# A minibinder against bacterial phosphoglycolate phosphatase

The target is a bacterial phosphoglycolate phosphatase.

Target sequence: MRFKTNIVIFDLDGTLIDSSPDIVHCANLALRELGLSPITIEQAKKGIGPGSEKFTRMMLPRGEENRAEEFLRLYRSFYIERCTRGTRLYPGVKDVLERLGKFTLVLTTNKPRYMAEKILRHFGLWEYFGLCLGPEDVSNPKPDPEMICKALNHLGEVPQTAMVVGDTCNDILAGKRAGTKTCAVTYGYSSRQLLQKEEPDFIIDRLTDLIGLLDGEQRTF

Starting binder: MSKEERRKELKKEISARYEQLERKFEAFVRYAASGDVDEYILKQFLRYIKHRLKNLKRLYKELKKLE

Structure prediction before any mutation:
């Protein structure tokens, strides 16, 4: 348990950004094009994080599953044009990324990588990340460990030197399955109770708490 | 913080970042020489190395000001 952390692997939605306003808006634009009833932001939030298949199932009414591919195509066409309009950084994100400059910062997301890049560039965060991987880069999205393992392999690092930071059980599961340390944040899209069930190594209520956590790990008592 | 304490901190930070940069450059070389190169990933490595060099240069300038 005393491996030095070299890499911090972040999720995007619900961890660094609150993207739910733009996601629900674009989902409702796509539903409207299909002649389907809109959903609430609370319903949409349940689908953020697990990847496109579960996202689509949460957005479509029951019995409309055959529209999934068309919905996702429409959604993505709207989202790429609107993904920075209502999306906001969580408190302290930029400060945290700046203060973690001695670590390799990595992004792994079930959001399409090209969308993640656009959002990160909009907020001036793109330059902080040494590697960004998305569903384009893997066969199996999170909670499968493939994306995390691929990032570590590209960087020549072992899982014991990595900490995965995310807001959903998918992040915690992916990290544990990859053999990394895991840190859950409570301010995103999953309840504390759901996160606790996956037994992350750490749970923090503010991203800035990560600074003290990593400093304590580097200073052995 | 005294000037000498700040110098110590900067030297430690520079050393840590230099070690990180060496590992990144080795990873970049290994990746670039592999038979399975994705141009997007390669560009991410190059961009990141350039960014880290710029940051390290900034820290060296700060350290020199404390001489």
């Amino acid at each position: 348990m005393r491996f030095k952390t070299n890499i911090v692997i972040f999720d995007l939605d619900g961890t660094l950004i609150d993207s739910s306003p733009d996601i629900v808006h674009c989902a409702n634009l796509a539903l409207r094009e299909l002649g389907l009833s809109p959903i609430t932001i609370e319903q949409a939030k349940k689908g953020i994080g697990p990847g496109s298949e579960k996202f689509t199932r949460m957005m479509l009414p029951r019995g409309e599953e055959n529209r999934a591919e068309e919905f996702l195509r429409l959604y993505r066409s709207f989202y790429i044009e609107r993904c920075t309009r209502g999306t906001r950084l969580y408190p302290g994100v930029k400060d945290v990324l700046e203060r973690l400059g001695k670590f390799t910062l990595v992004l792994t997301t079930n959001k399409p990588r090209y969308m993640a890049e656009k959002i990160l560039r909009h907020f001036g965060l793109w330059e902080y990340f040494g590697l960004c991987l998305g569903p384009e880069d893997v066969s199996n999205p999170k909670p499968d460990p493939e994306m995390i393992c691929k990032a570590l392999n590209h960087l020549g690092e072992v899982p014991q030197t990595a900490m995965v930071v995310g807001d959903t059980c998918n992040d915690i599961l992916a990290g544990k399955r990859a053999g990394t340390k895991t840190c859950a944040v409570t301010y995103g899209y999953s309840s504390r109770q759901l996160l606790q069930k996956e037994e992350p190594d750490f749970i923090i209520d503010r991203l800035t708490d990560l600074i003290g956590l990593l400093d304590g790990e580097q200073r052995t008592f | 913080m005294s000037k000498e304490e700040r110098r110590k901190e900067l030297k430690k930070e520079i050393s840590a970042r230099y070690e990180q940069l060496e590992r990144k450059f080795e990873a970049f070389v290994r990746y670039a020489a592999s038979g399975d190169v994705d141009e997007y990933i390669l560009k991410q490595f190059l961009r990141y190395i350039k960014h880290r060099l710029k940051n390290l240069k900034r820290l060296y300038k700060e350290l020199k000001k404390l001489e």

All structures and effects on binding described here are computed, not measured.

## The binder's second helix and its neighbors

The first mutant puts glutamine in place of the binder's Phe45, which rests against target His154 and Leu155. Predicted affinity is essentially unchanged, so the starting design remains the running best. The glutamine only grazes those residues and target Gly130, which suggests that the ring contributes little.

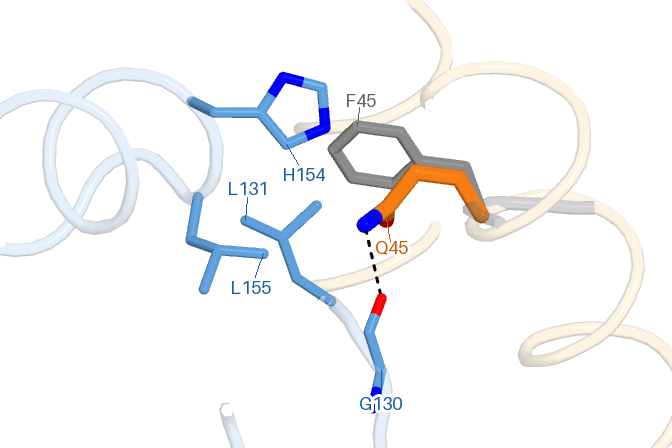
Glutamine (orange) in place of Phe45 (gray), with target Gly130, His154 and Leu155 in blue. Each close-up shows one of several predicted models, with close polar atoms joined by dashes; the discussion ignores those that don't recur across predictions.

Next come isoleucine in place of Arg47 and asparagine in place of Arg52. Arg47 makes a salt bridge with target Glu127 and hydrogen-bonds to the target backbone at Trp126 and Phe129, while Arg52 bonds to it at Gly101 and Phe103. The pair is computed to be favorable and is carried forward. Ile47 lies against Glu127, and Asn52 just brushes Gly101. Binder Lys24 and Gln44 gain bonds to the target backbone as Gln20 loses its own, so the benefit may come from the interface resettling.

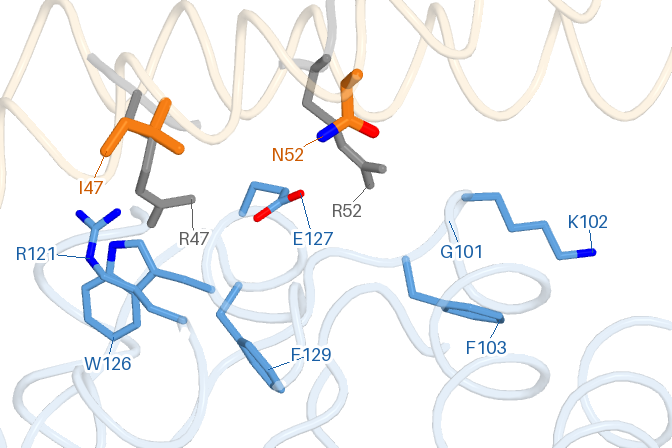
Isoleucine in place of Arg47 and asparagine in place of Arg52, with target Gly101, Trp126 and Glu127.

Leucine in place of Arg30 is paired with valine in place of Tyr48. The arginine skims target Leu155 and Gly156, and the tyrosine covers target Tyr128, Phe129 and Gly130. This mutant scores far below the running best and cannot be docked with confidence. Valine may be a poor cover for that stretch of backbone, though either replacement could be responsible.

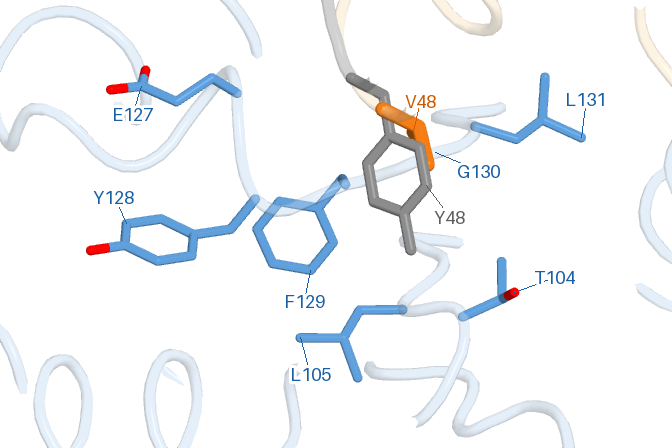
Valine in place of Tyr48, laid onto the earlier design's pose beside target Tyr128, Phe129 and Gly130.

With leucine in place of His51, which leans on target Glu127 and Tyr128, predicted affinity falls sharply, and the histidine stays. No reliable pose emerges, but the site may prefer a flat ring to a branched side chain.

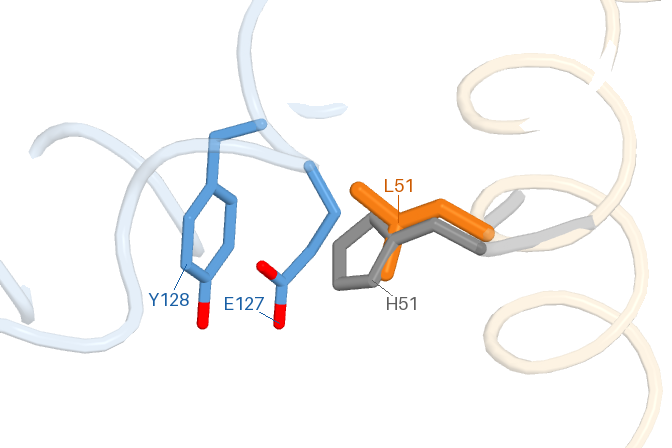
Leucine in place of His51, laid onto the earlier design's pose beside target Glu127 and Tyr128.

## Around target Lys102 and Tyr128

Another mutant combines glutamate in place of Gln20 with lysine in place of Tyr48. Gln20 touches target Lys102 and Phe103 and hydrogen-bonds to Thr104, while Tyr48 spans target Tyr128 to Gly130. It is expected to be a much weaker binder and is set aside. Its placement is uncertain, and the cost of partly burying either new charge is one possible reason.

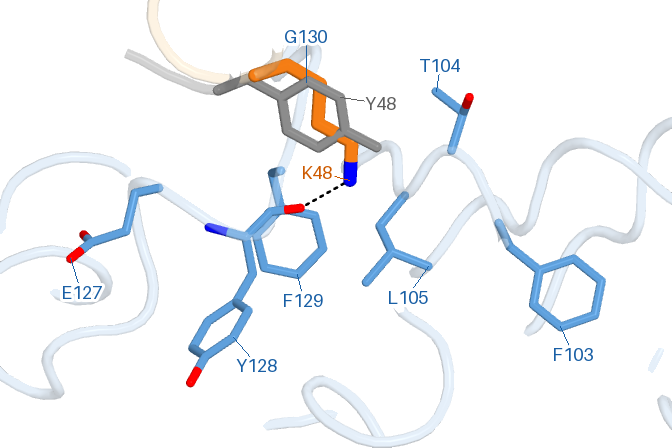
Lysine in place of Tyr48, with target Thr104, Tyr128, Phe129 and Gly130.

On the binder's first helix, tryptophan goes in place of Ala16 and histidine in place of Arg17. Both original residues touch target Lys102, and Arg17 also meets target Gly101 and bonds to the backbone of Glu98. The combination is computed to be strongly unfavorable and is dropped. Without a trustworthy pose, crowding by tryptophan cannot be told apart from the loss of arginine's contacts.

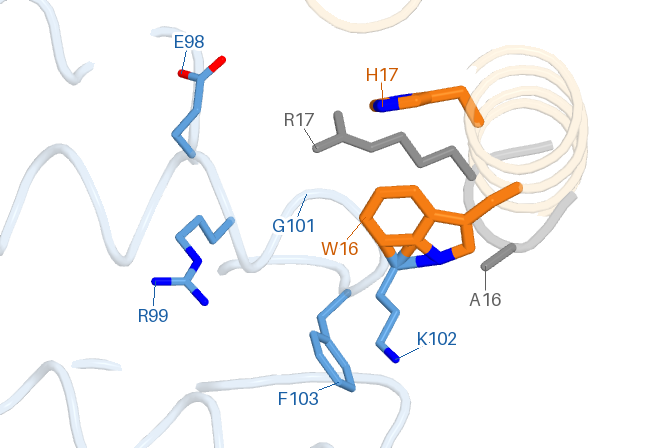
Tryptophan in place of Ala16 and histidine in place of Arg17, with target Glu98, Gly101 and Lys102.

Phenylalanine in place of His51 revisits the contact with target Glu127 and Tyr128. Predicted affinity rises, and this mutant becomes the running best. The new ring touches the same two residues. Given the leucine result, the likely advantage is a less polar side chain that is still flat.

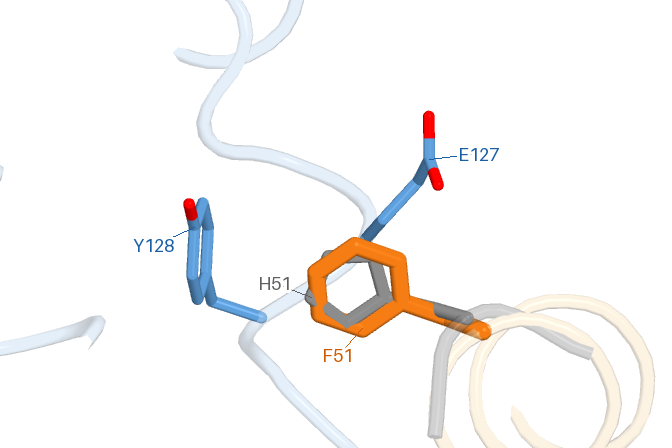
Phenylalanine in place of His51, with target Glu127 and Tyr128.

## Target His154 to Glu157 and the adjoining surface

Glutamine in place of Ala27 lengthens a side chain that sits against target Leu155. The mutant scores about level with the running best, so alanine is retained. Gln27 keeps that contact and adds a hydrogen bond to target Glu157, which may do no more than repay the bonds both groups give up with water.

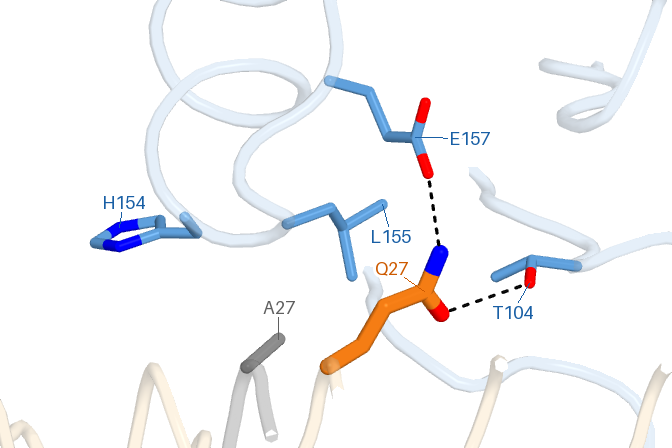
Glutamine in place of Ala27, with target Leu155 and Glu157.

Three replacements then arrive together: glutamate in place of Gln20, and tryptophan in place of both Phe45 and Tyr48. On the target, Gln20 contacts Lys102 to Thr104, Phe45 meets Leu155, and Tyr48 covers Thr104 and Tyr128 to Gly130. Predicted affinity falls, and none is kept. Yet Trp45 reaches target His154, and Glu20 and Trp48 bond to the target backbone at Thr104 and Tyr128, respectively. The contacts do not explain the decline.

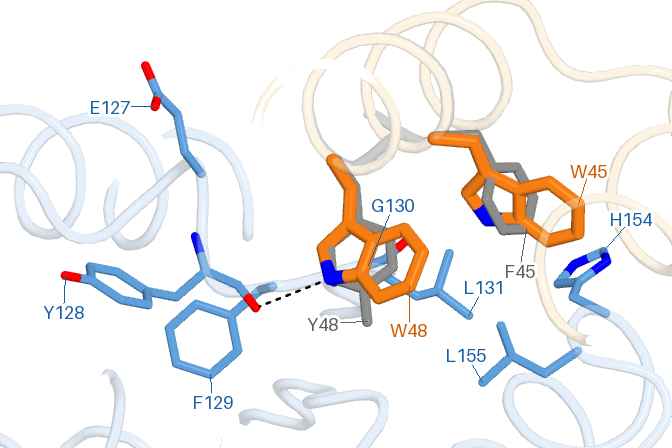
Tryptophan in place of both Phe45 and Tyr48, with target Tyr128, Gly130, His154 and Leu155.

The next mutant has glutamine in place of Ala16, asparagine in place of Arg23 and arginine in place of Tyr48. Ala16 touches target Lys102, Arg23 meets target Asn6 and pairs with Glu157, and Tyr48 lies over target Thr104 and Tyr128 to Gly130. It scores far below the running best, with no dependable binding mode. The missing salt bridge and the new charge at position 48 are both plausible causes.

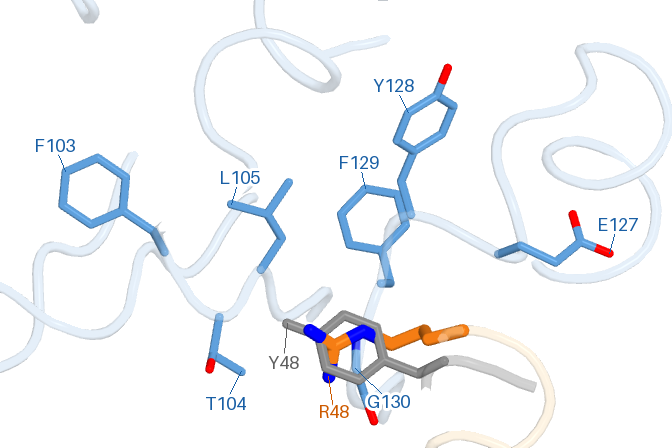
Arginine in place of Tyr48, with target Thr104, Tyr128, Phe129 and Gly130.

Leucine in place of Tyr31, which rests on target His154, is computed to be favorable and joins the running best. Leu31 keeps that contact, and binder Gln20 regains a bond to the backbone of target Lys102. A compact nonpolar side chain seems sufficient beside this histidine.

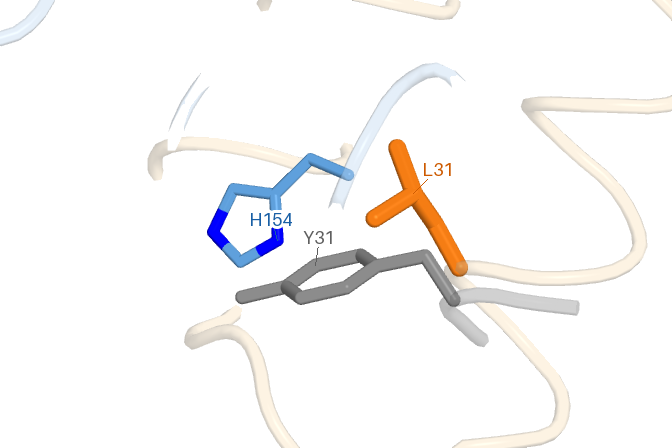
Leucine in place of Tyr31, with target His154.

Lysine in place of Arg23 conserves the charge of the residue salt-bridged to target Glu157. Predicted affinity falls steeply, so arginine stays. The lysine loses the bridge and hardly reaches target Asn6, while hydrogen bonds from binder Gln20 to target Lys102 and from binder Tyr40 to target Glu117 disappear. Arginine's reach and broad guanidinium group probably matter more than charge alone.

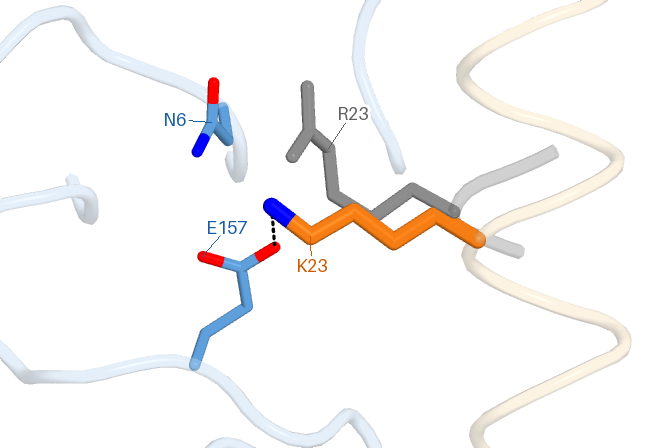
Lysine in place of Arg23, with target Asn6 and Glu157.

Leucine next goes in place of Phe45, which now contacts target Gly130 and Leu155. This mutant is expected to be a stronger binder and takes over as the running best. Leu45 holds both contacts, binder Lys24 settles against Leu155, and binder Gln20 shifts its backbone bond from target Lys102 to Phe103. A smaller side chain that remains hydrophobic may let the helices seat better.

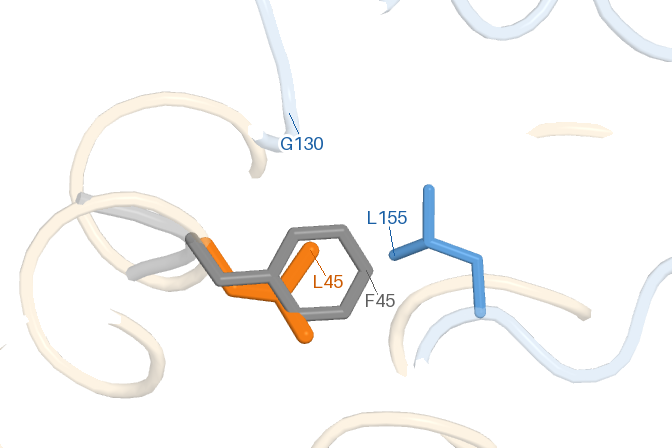
Leucine in place of Phe45, with target Gly130 and Leu155.

Asparagine in place of Arg23 now appears alone, at the contact with target Asn6 and Glu157. It scores below the running best and is discarded. Asn23 finds no lasting partner, and binder Leu45 slips off target Leu155. This again points to the value of the salt bridge, though it does not explain why lysine cost more.

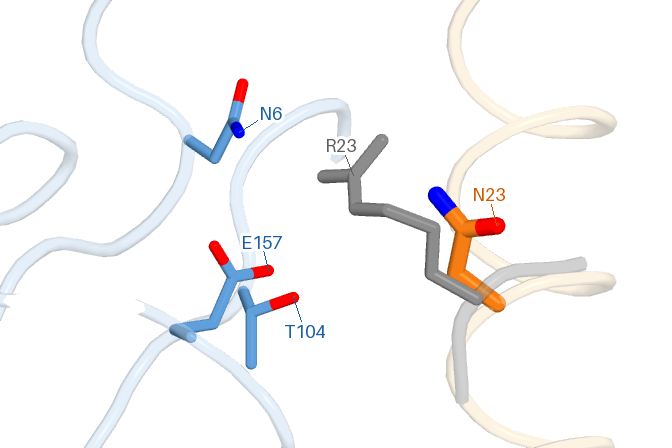
Asparagine in place of Arg23, with target Asn6, Thr104 and Glu157.

## The target's Glu127 to Leu131 segment

Alanine in place of Glu13 accompanies arginine in place of Tyr48. Glu13 only brushes target Lys102, whereas Tyr48 bonds to the backbone of target Phe103 and covers Thor104 and Tyr128 to Gly130. The pair is computed to be highly unfavorable and is not kept. No convincing pose is found. Because Glu13 touches so little, Arg48 is the likelier cause, although it is never tested alone.

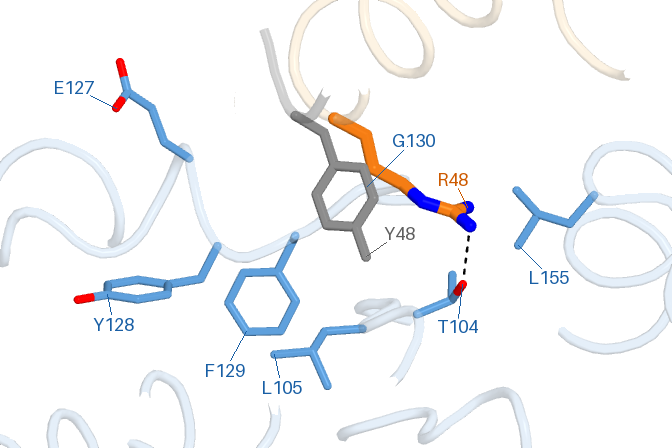
Arginine in place of Tyr48, with target Thr104, Tyr128, Gly130 and Leu155.

Tyrosine in place of Phe51 adds a hydroxyl to the ring lying on target Glu127 and Tyr128. The mutant scores far below the running best, and phenylalanine remains. Tyr51 keeps both neighbors, but binder Gln20 loses its bond to target Phe103 and binder Leu45 leaves target Leu155. Accommodating the hydroxyl may shift the whole binder.

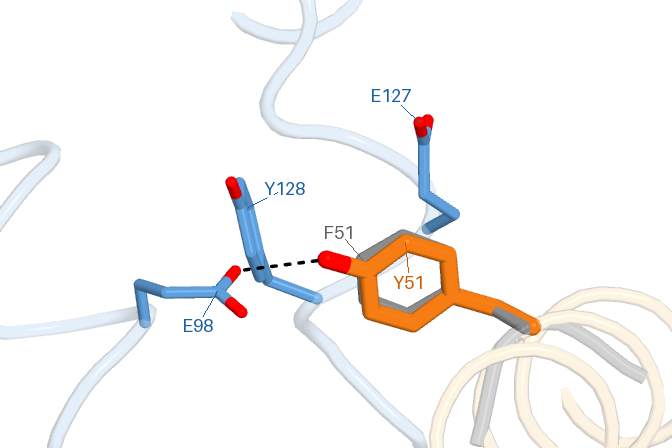
Tyrosine in place of Phe51, with target Glu98, Glu127 and Tyr128.

Another mutant carries glutamate in place of Asp38, valine in place of Ile41 and asparagine in place of Tyr48. Asp38, in the binder's loop, has no stable target contact, and Ile41 touches target Leu131. Tyr48 bonds to target Phe103 and covers Thor104 and Tyr128 to Gly130. Predicted affinity rises, and all three are kept.

Glu38 stays free, Val41 adds target His154, and Asn48 hydrogen-bonds to the target backbone at Glu127 and Tyr128. Binder Glu19, Arg30 and Tyr40 gain polar links to target Lys4, Asn153 and Asp137, respectively, while binder Arg17 and Lys24 each lose one. A small neutral amide may suit the backbone facing position 48, but no single replacement can be credited.

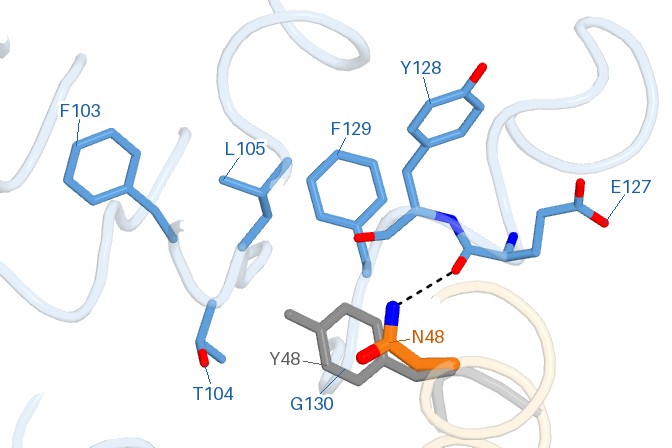
Asparagine in place of Tyr48, with target Glu127, Tyr128, Phe129 and Gly130.

## The whole interface

That mutant is the best design overall, and it is expected to be a much stronger binder than the starting design. It carries Leu31, Glu38, Val41, Leu45, Ile47, Asn48, Phe51 and Asn52.

Final binder: MSKEERRKELKKEISARYEQLERKFEAFVRLAASGDVEEYVLKQLLINIKFNLKNLKRLYKELKKLE

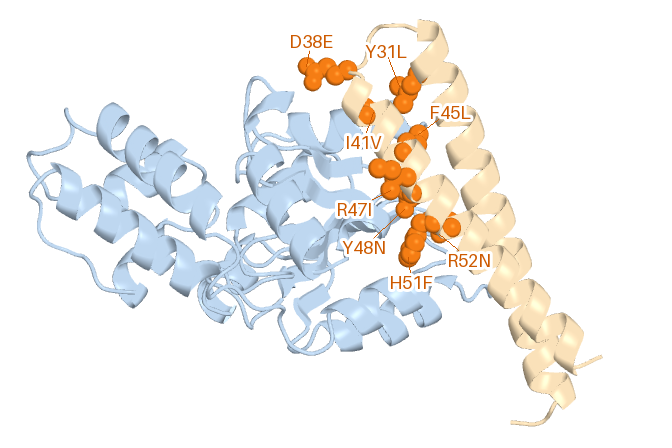
The final complex, with the target pale blue, the binder pale orange and side chains that differ from the start as orange spheres.

The predictions most clearly favor a binder with arginine at 23 to reach target Glu157, phenylalanine at 51 against target Glu127 and Tyr128, and leucines at 31 and 45 beside target His154 and Gly130. With less certainty, because they arrive in combinations, they favor aliphatic residues at 41 and 47 and asparagine at 48.

Much of the modelled polar interface uses the target's backbone, which the neutral amides of binder Gln20, Gln44 and Asn48 engage around target Phe103 and from Glu127 to Cys132. Gln44 is never varied, so its importance is inferred from contacts alone.

The predictions argue against lysine or asparagine at 23 and against leucine or tyrosine at 51. They also disfavor every mutant with a positive charge, valine or tryptophan at 48, glutamate at 20 or a larger residue at 16, although each of those carries other replacements too.